Mutating a nanobody against a Bacillus RmlD-like protein

The target's only tryptophan lay in a loop at the binding site, in the company of a histidine, a leucine and a methionine. Other aromatic and charged residues made up much of the remaining site on this RmlD-like substrate binding domain-containing protein from Bacillus. The binder was a 112-residue nanobody. All structures and binding effects described here, however believable, were computed rather than measured.

Target sequence: MKKLLILGASGLIGKALAEQVREDFKIYATYHSAVNRTVSERDIQLDVGDPGAAGSLISSIRPDITVSCLRGDFSAQLKFHQELAEAMKDGNSMLYYFSTANVFDGDFSKHHNENDMPQSQTDYGRFKIRCESMLQGVLGERAAIIRIPAIWGKKSQRLSHLKDALQKKEGMEAYTNLACNHLTDVQLARAVSYMMENRLKGIFHLGTKDMLSQFAFAARLAERLPGNQESIRPVIFEDEHNSYHFGLESIRQDIPPHLVFSHDDMIEELLK

Starting nanobody: EVQLVESGGGLVQAGGSLRLSCVASGIDDDSVLLAWYRQPPGNERDWVATIFVGRTSYADSVKGRFTVSRDNAKNTLYLQMNSLEPEDTATYYCWDQDNFIWGQGTLVTVSS

Folding the sequences together gives this model.
Amino acid sequence: MKKLLILGASGLIGKALAEQVREDFKIYATYHSAVNRTVSERDIQLDVGDPGAAGSLISSIRPDITVSCLRGDFSAQLKFHQELAEAMKDGNSMLYYFSTANVFDGDFSKHHNENDMPQSQTDYGRFKIRCESMLQGVLGERAAIIRIPAIWGKKSQRLSHLKDALQKKEGMEAYTNLACNHLTDVQLARAVSYMMENRLKGIFHLGTKDMLSQFAFAARLAERLPGNQESIRPVIFEDEHNSYHFGLESIRQDIPPHLVFSHDDMIEELLK
Amino acid sequence: EVQLVESGGGLVQAGGSLRLSCVASGIDDDSVLLAWYRQPPGNERDWVATIFVGRTSYADSVKGRFTVSRDNAKNTLYLQMNSLEPEDTATYYCWDQDNFIWGQGTLVTVSS
């Protein structure tokens, strides 16, 4: 049975992935706080700030696949991932690194596919671009980059907060001219499981195949949830004559159609 | 748990200035849509200002007087309020639209 190392396994994505593949891999999972363990019988405490931690994980476990779902301090993460890549460079293992739609937050004139050049106006987006470049520079095609939009789950704070907002009759604003895509944690885990099983390489944009404005997405969720749908008020961001695009398009041909989801599929999965 | 905590409210004379802060904790680093709202006493909550990846927009009633900004390193949203008027009296809330969460609010009272 192949060995899988999940870095940052206690979050929404890490938990969903561990559950999806628990019968396919010998899973080693890292957590930061003891209260967040229990995704695997092989849970490992990790402080990304500890020098040599990445090297120790690789040398001790010798994983066939590593997936990084880490969050936290950008500088500490960059150093950790650089050490991780150095420890992996002479081997044959794959790294799947979660990146972000924010690598394109310097250009809202269009949605972006895997061939588009990243450019970012935020510290977060720039940090992710630096990690992508460093990882691919050290590992080449063994560093697969997975860019994702906002990820939702049945137990996510995003969903619980939306439910709470709908019970309030004070309203919330949602932009009609700002569009993106979404995905559930479960659907993301299914797609990534396929990618790992087939050792797919390169850059992946994982999100719904269609785009919705923030208003349209929130309204569709609200139709299926208790509360006051009129609490969601449509507004225009900046200039009513402009459209702002923050979606991840995909031009990949190697993800099967049953793992390419529409917003209808995503919302049904989230709310069933 | 994600929390937004506002501070910096208080009593100020008309024509004065205040700076409000909203500190996020436990929030995802990918939040790009942050806003300020205010609720005048006995009234509905009204939109004040939005910041979207460094782009800002403002309600007409506060344009030229209020400035929203973000310290990315501290994950902190600011509202600089200048030339305050009695009509600006309200509880001010920060809102994270990516995570659908309100802060607890901070009271601003502008005396004439």

Numbering runs sequentially along each chain and follows no antibody scheme. At the start, the nanobody's CDR1 aspartates faced the target's Arg71, Phe74, Tyr124 and Arg158. In CDR2, Phe52 lay against the target's Phe108, Leu178 and Phe237, while Phe100 of CDR3 met that tryptophan, Trp152. Each mutant was made from, and compared with, the incumbent, meaning the best design up to that point.

D29L, in CDR1, weakened predicted binding. The aspartate had rested against the target's Phe74 and Tyr124, which might seem good company for a leucine, yet the mutant could not be placed on the target with confidence. The position may need a polar group, though without a reliable structure that was only a guess.

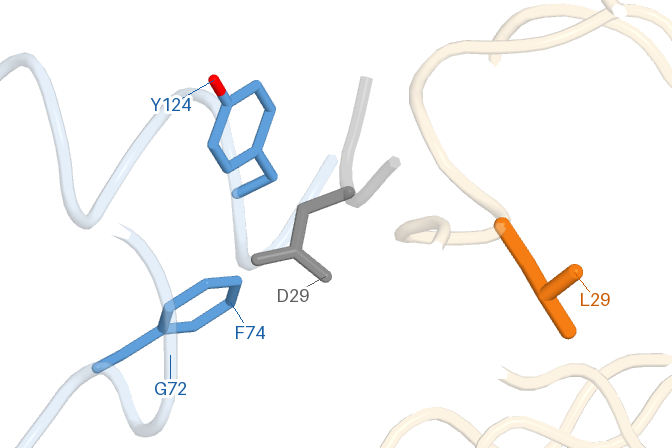
D29L laid onto the earlier design's pose near the target's Gly72, Phe74 and Tyr124, with the old side chain gray, the new one orange and target residues blue. In every panel, a dashed line is a polar contact in that particular model; a bond that most other predictions lack is treated as absent in the text.

With Q97N, in CDR3, predicted binding was stronger. The glutamine had hydrogen-bonded to the target's Gln214 and the backbone of Glu173. Asparagine, one methylene shorter, gave up Glu173 but lay against Tyr175 and bonded to Gln214 through both side chain and backbone. Nearby, the nanobody's Trp102 gained a hydrogen bond to the backbone of the target's Gly171, although Asn99 lost one to the target's His161. The shorter amide probably let the loop sit more snugly, and this mutant became the incumbent.

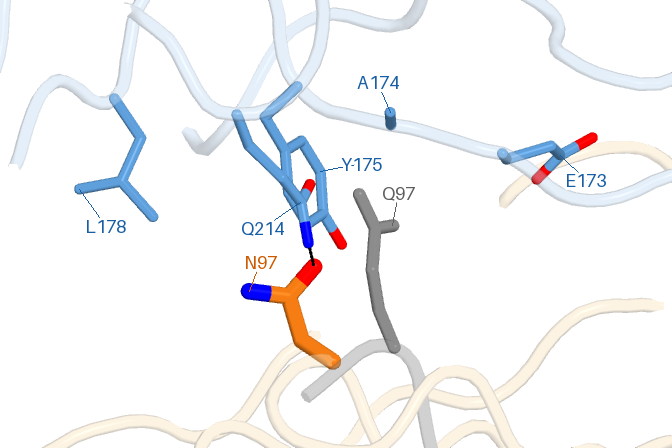
Q97N beside the target's Glu173, Tyr175 and Gln214.

G54V/F100Y made predicted binding much stronger. In CDR2, Gly54 had made no lasting contact, whereas valine reached the target's Gln121. In CDR3, Tyr100 kept the phenylalanine's contacts with the target's Trp152 and Met172, exchanged Gln214 for Leu162, and added a backbone hydrogen bond to His161. The nanobody's Asp30 also left the like-charged Asp123 of the target for a salt bridge with Arg158 and contacts with Asn102 and Tyr124. The gain could not be assigned to either mutation alone, and both were carried forward.

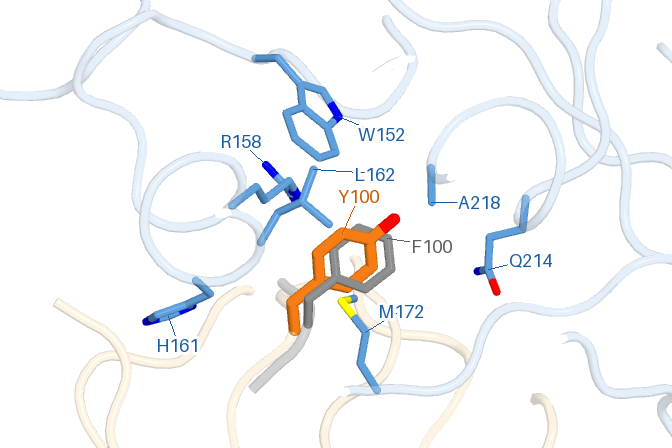
F100Y among the target's Trp152, His161, Leu162 and Met172.

V32L/V53A left predicted binding essentially unchanged. The longer leucine in CDR1 kept the target's Phe246 and also reached Asn102 and Asp105, while alanine in CDR2 touched Phe108 just as valine had. The nanobody's Asp30, however, lost its salt bridge to the target's Arg158, which may have offset the extra packing. The incumbent stayed.

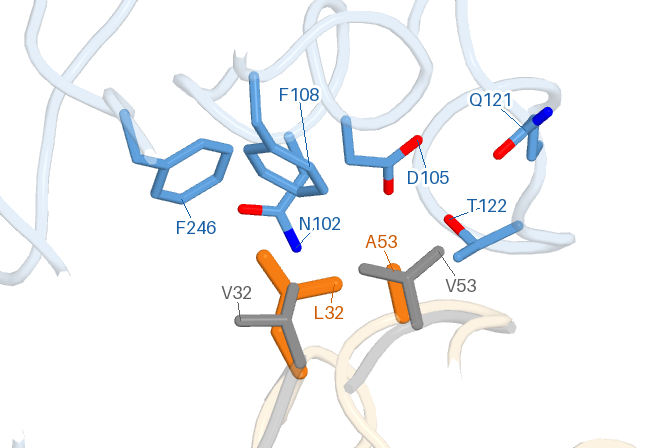
V32L and V53A near the target's Asn102, Asp105, Phe108 and Phe246.

For D29F/Y100F, predicted binding was much weaker. Phe29 held neither of the aspartate's partners on the target, Phe74 and Tyr124. Phe100 still met Trp152 and Met172 but lost Leu162 and the backbone bond to His161. The whole nanobody shifted, bringing its Asp30 back beside the target's Asp123. The damage could not be divided between the mutations, but a purely hydrophobic side chain at 29 had again accompanied a loss.

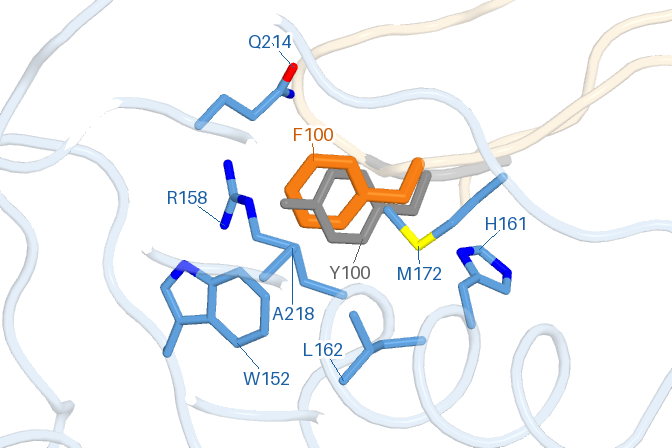
Y100F with the target's Trp152, His161, Leu162 and Met172.

D28F/N99D gave far weaker predicted binding. In this incumbent, Asp28 of CDR1 formed a salt bridge with the target's Arg158, and phenylalanine found no steady partner in its place. Asp99 in CDR3 turned the asparagine's hydrogen bond with Arg158 into a salt bridge but lost the backbone bond to the target's His161. In effect the arginine had traded one carboxylate for another, apparently too little to pay for the contacts lost.

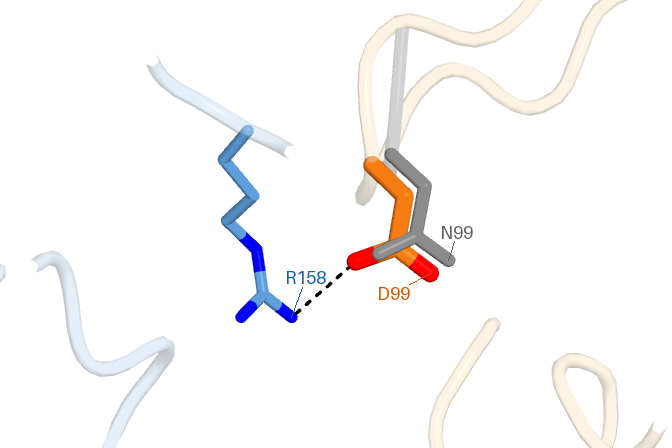
N99D next to the target's Arg158.

Predicted binding was much weaker with L33N/F52A. Leu33 of CDR1 had lain against the target's Tyr175 and Leu178, and Phe52 against Phe108, Leu178, Phe237 and Tyr244. Asparagine only grazed Phe237, and alanine only brushed Glu238. The nanobody moved, and its Thr50 lost a hydrogen bond to the target's Tyr175. Taking two hydrophobic side chains off one largely aromatic patch probably left it poorly covered.

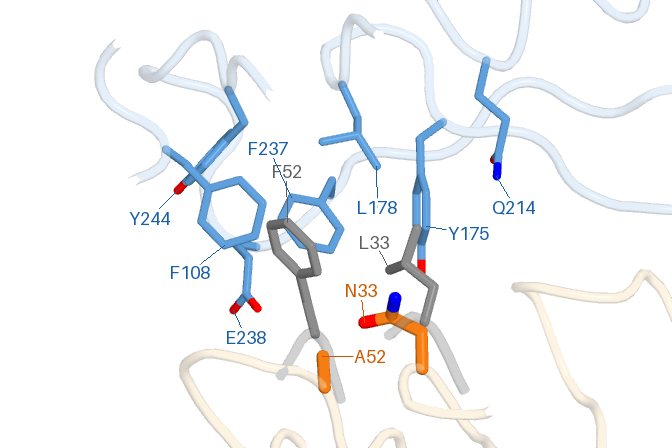
L33N and F52A by the target's Phe108, Tyr175, Leu178, Phe237 and Tyr244.

D29Y/V32L strengthened predicted binding. Tyr29 gave up the target's Phe74 but stayed against Tyr124 and hydrogen-bonded to Arg158, offering a ring together with a polar tip. Leu32 added the target's Asp105 and Phe108 to the valine's contact with Phe246. These gains came despite the nanobody's Asp30 losing its salt bridge and moving near the target's Asp123. Since V32L had been neutral in an earlier pairing, tyrosine was the likelier contributor, though it was not tested alone. Both entered the incumbent.

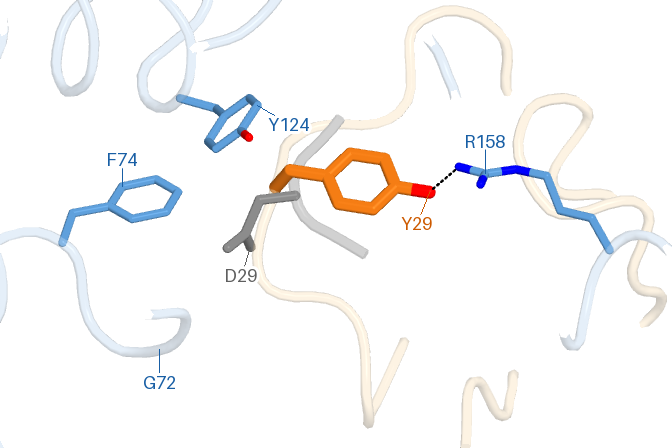
D29Y with the target's Phe74, Tyr124 and Arg158.

D28I/F52L made no appreciable difference to predicted binding. Asp28 had by now been engaging the target's Arg71 and Gly72, and isoleucine made no lasting contact. Its neighbors took over, with Ile27 lying against Arg71, and Tyr29 leaving Arg158 to meet Phe74 and hydrogen-bond to the Gly72 backbone. Leu52 retained the target's Phe108, Phe237 and Tyr244, suggesting that a large aliphatic side chain could stand in for the ring in this setting. Neither mutation was adopted here.

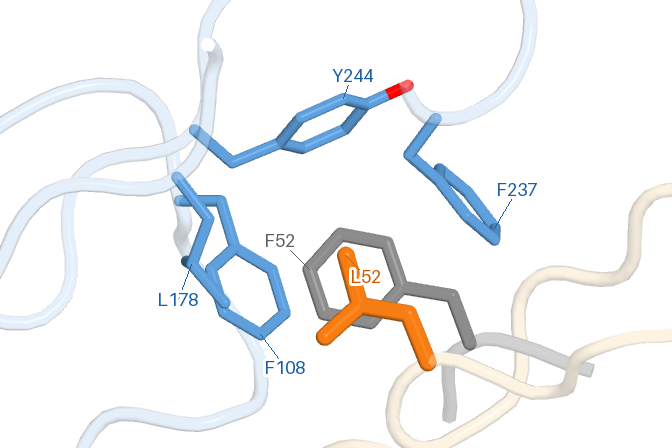
F52L among the target's Phe108, Leu178, Phe237 and Tyr244.

F52G on its own made predicted binding much weaker. The phenylalanine had bridged the target's Phe108, Phe237 and Tyr244, and with glycine no trustworthy placement emerged. Removing the side chain presumably emptied that patch and may also have loosened CDR2.

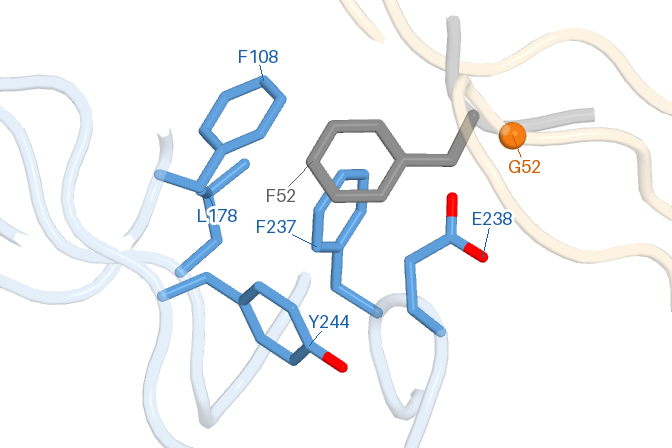
F52G near the target's Phe108, Phe237 and Tyr244.

Y29F/F52L led to far weaker predicted binding. Without its hydroxyl, residue 29 lost both the hydrogen bond to the target's Arg158 and the contact with Tyr124. Leu52 kept Phe108 and Phe237 but this time missed Tyr244. Because F52L had been tolerated alongside D28I, suspicion fell mainly on the missing hydroxyl, although the leucine may have added to the loss.

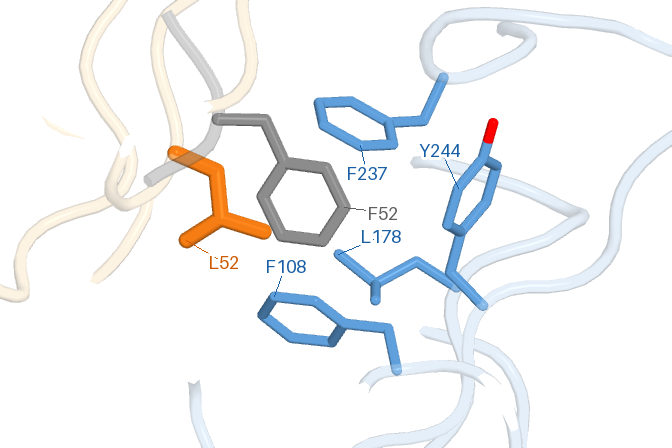
F52L shown with the target's Phe108, Leu178, Phe237 and Tyr244.

With D28I/V53A, predicted binding became stronger. Again Ile28 gave up the aspartate's contacts with the target's Arg71 and Gly72, the nanobody's Ile27 moved against Arg71, and Tyr29 swapped Arg158 for the Gly72 backbone. Ala53 kept the target's Phe108 but lost Gln121. Neither new side chain added a contact, so the benefit may have come from how CDR1 resettled. A similar rearrangement had been neutral alongside F52L, however, so the contacts did not fully explain it. This pair was carried forward.

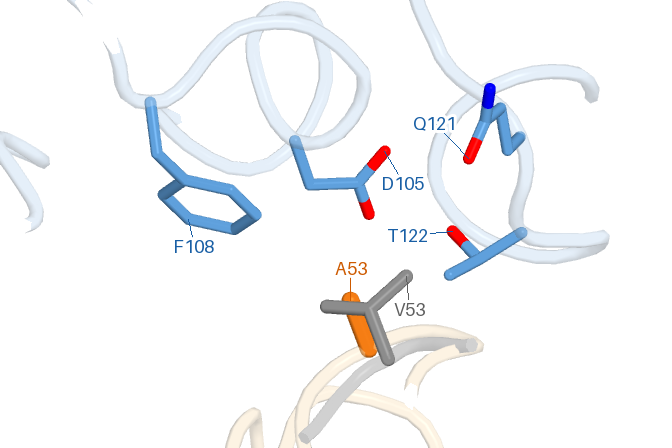
V53A beside the target's Phe108 and Gln121.

After Y29I, predicted binding was far weaker. The tyrosine had touched the target's Gly72, Phe74 and Tyr124 and hydrogen-bonded to the Gly72 backbone, and isoleucine sustained none of this. The nanobody's Ile27 and Asp30 both lost the target's Arg71 as well. Tyrosine seemed to have been anchoring the loop, with a reach and polarity that a branched hydrocarbon lacks.

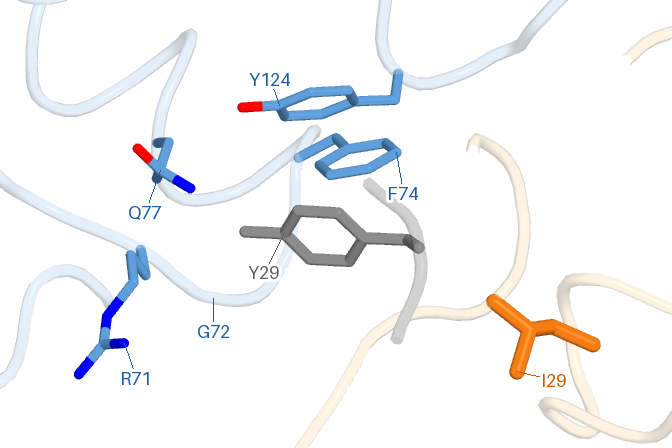
Y29I near the target's Arg71, Gly72, Phe74 and Tyr124.

L32D/S57V weakened predicted binding greatly. Leu32 had sat against the target's Phe108 and Phe246, and Ser57 of CDR2 against Phe237. The mutant had no dependable modelled position. A carboxylate among those rings and near the target's Asp105 would plausibly be costly, but the valine's share was unknown.

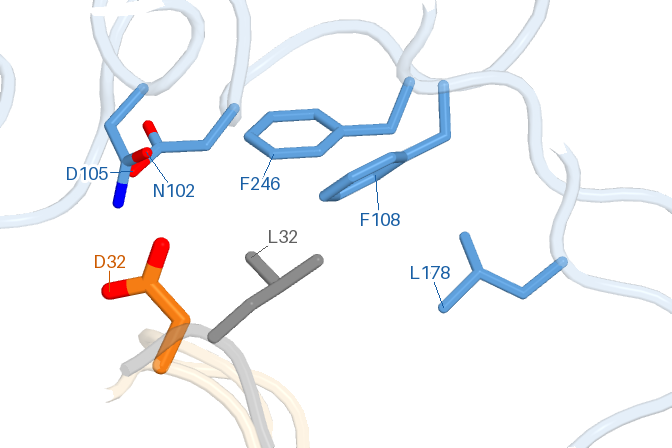
L32D laid onto the earlier design's pose, near the target's Asp105, Phe108 and Phe246.

A53P produced weaker predicted binding. Proline kept the alanine's contact with the target's Phe108 and added Asp105 and Thr122. Meanwhile the nanobody's Val54 lost Thr122, and Asn97 lost its backbone bond to the target's Gln214. Since both valine and alanine had been accommodated here, proline's constrained backbone was a likelier problem than its size.

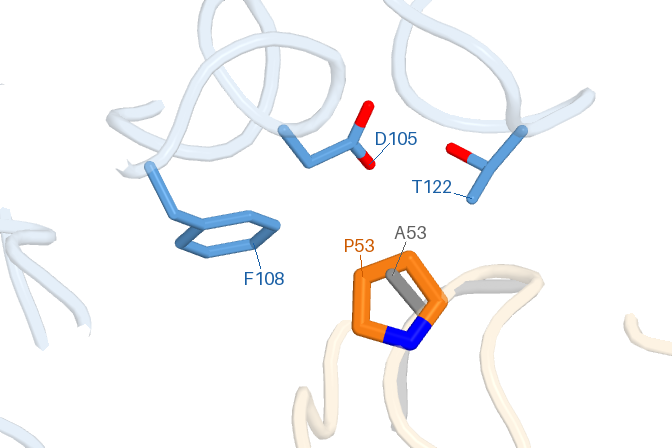
A53P with the target's Asp105, Phe108 and Thr122.

The best design overall was thus the incumbent carrying D28I/D29Y/V32L/V53A/G54V/Q97N/F100Y. Its predicted binding was much stronger than that of the starting nanobody, and its interface was modelled with confidence.

Final nanobody: EVQLVESGGGLVQAGGSLRLSCVASGIIYDSLLLAWYRQPPGNERDWVATIFAVRTSYADSVKGRFTVSRDNAKNTLYLQMNSLEPEDTATYYCWDNDNYIWGQGTLVTVSS

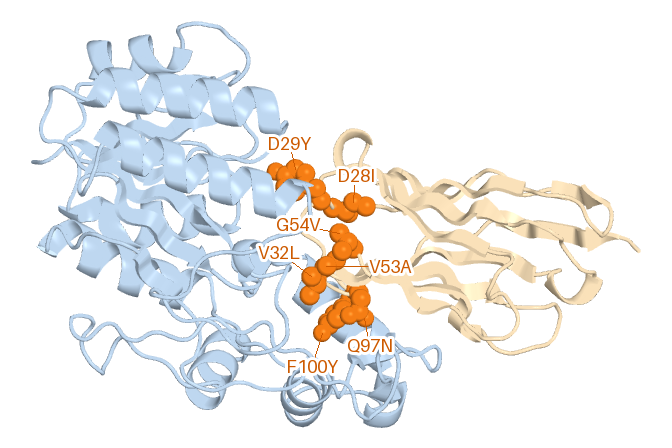
The whole final complex, with the target pale blue, the nanobody pale orange and the side chains that differ from the start as orange spheres.

For this target, the predictions favored a tyrosine at nanobody position 29, with its ring against the target's Phe74 and Tyr124 and its hydroxyl available for hydrogen bonding. They favored a large hydrophobic side chain at 52, preferably phenylalanine, on the target's Phe108, Phe237 and Tyr244, supported by leucines at 32 and 33. In CDR3 they favored asparagine at 97 for the target's Tyr175 and Gln214, and tyrosine at 100 against Trp152, Leu162 and Met172. Alanine at 53 and valine at 54 suited CDR2, and the charge at 28 proved dispensable once Tyr29 was present. Several of these preferences, including Tyr100, rested on paired mutations. The predictions argued against purely hydrophobic residues at 29, very small ones at 52 and proline at 53, and, less certainly, against aspartate at 32 or 99 and asparagine at 33.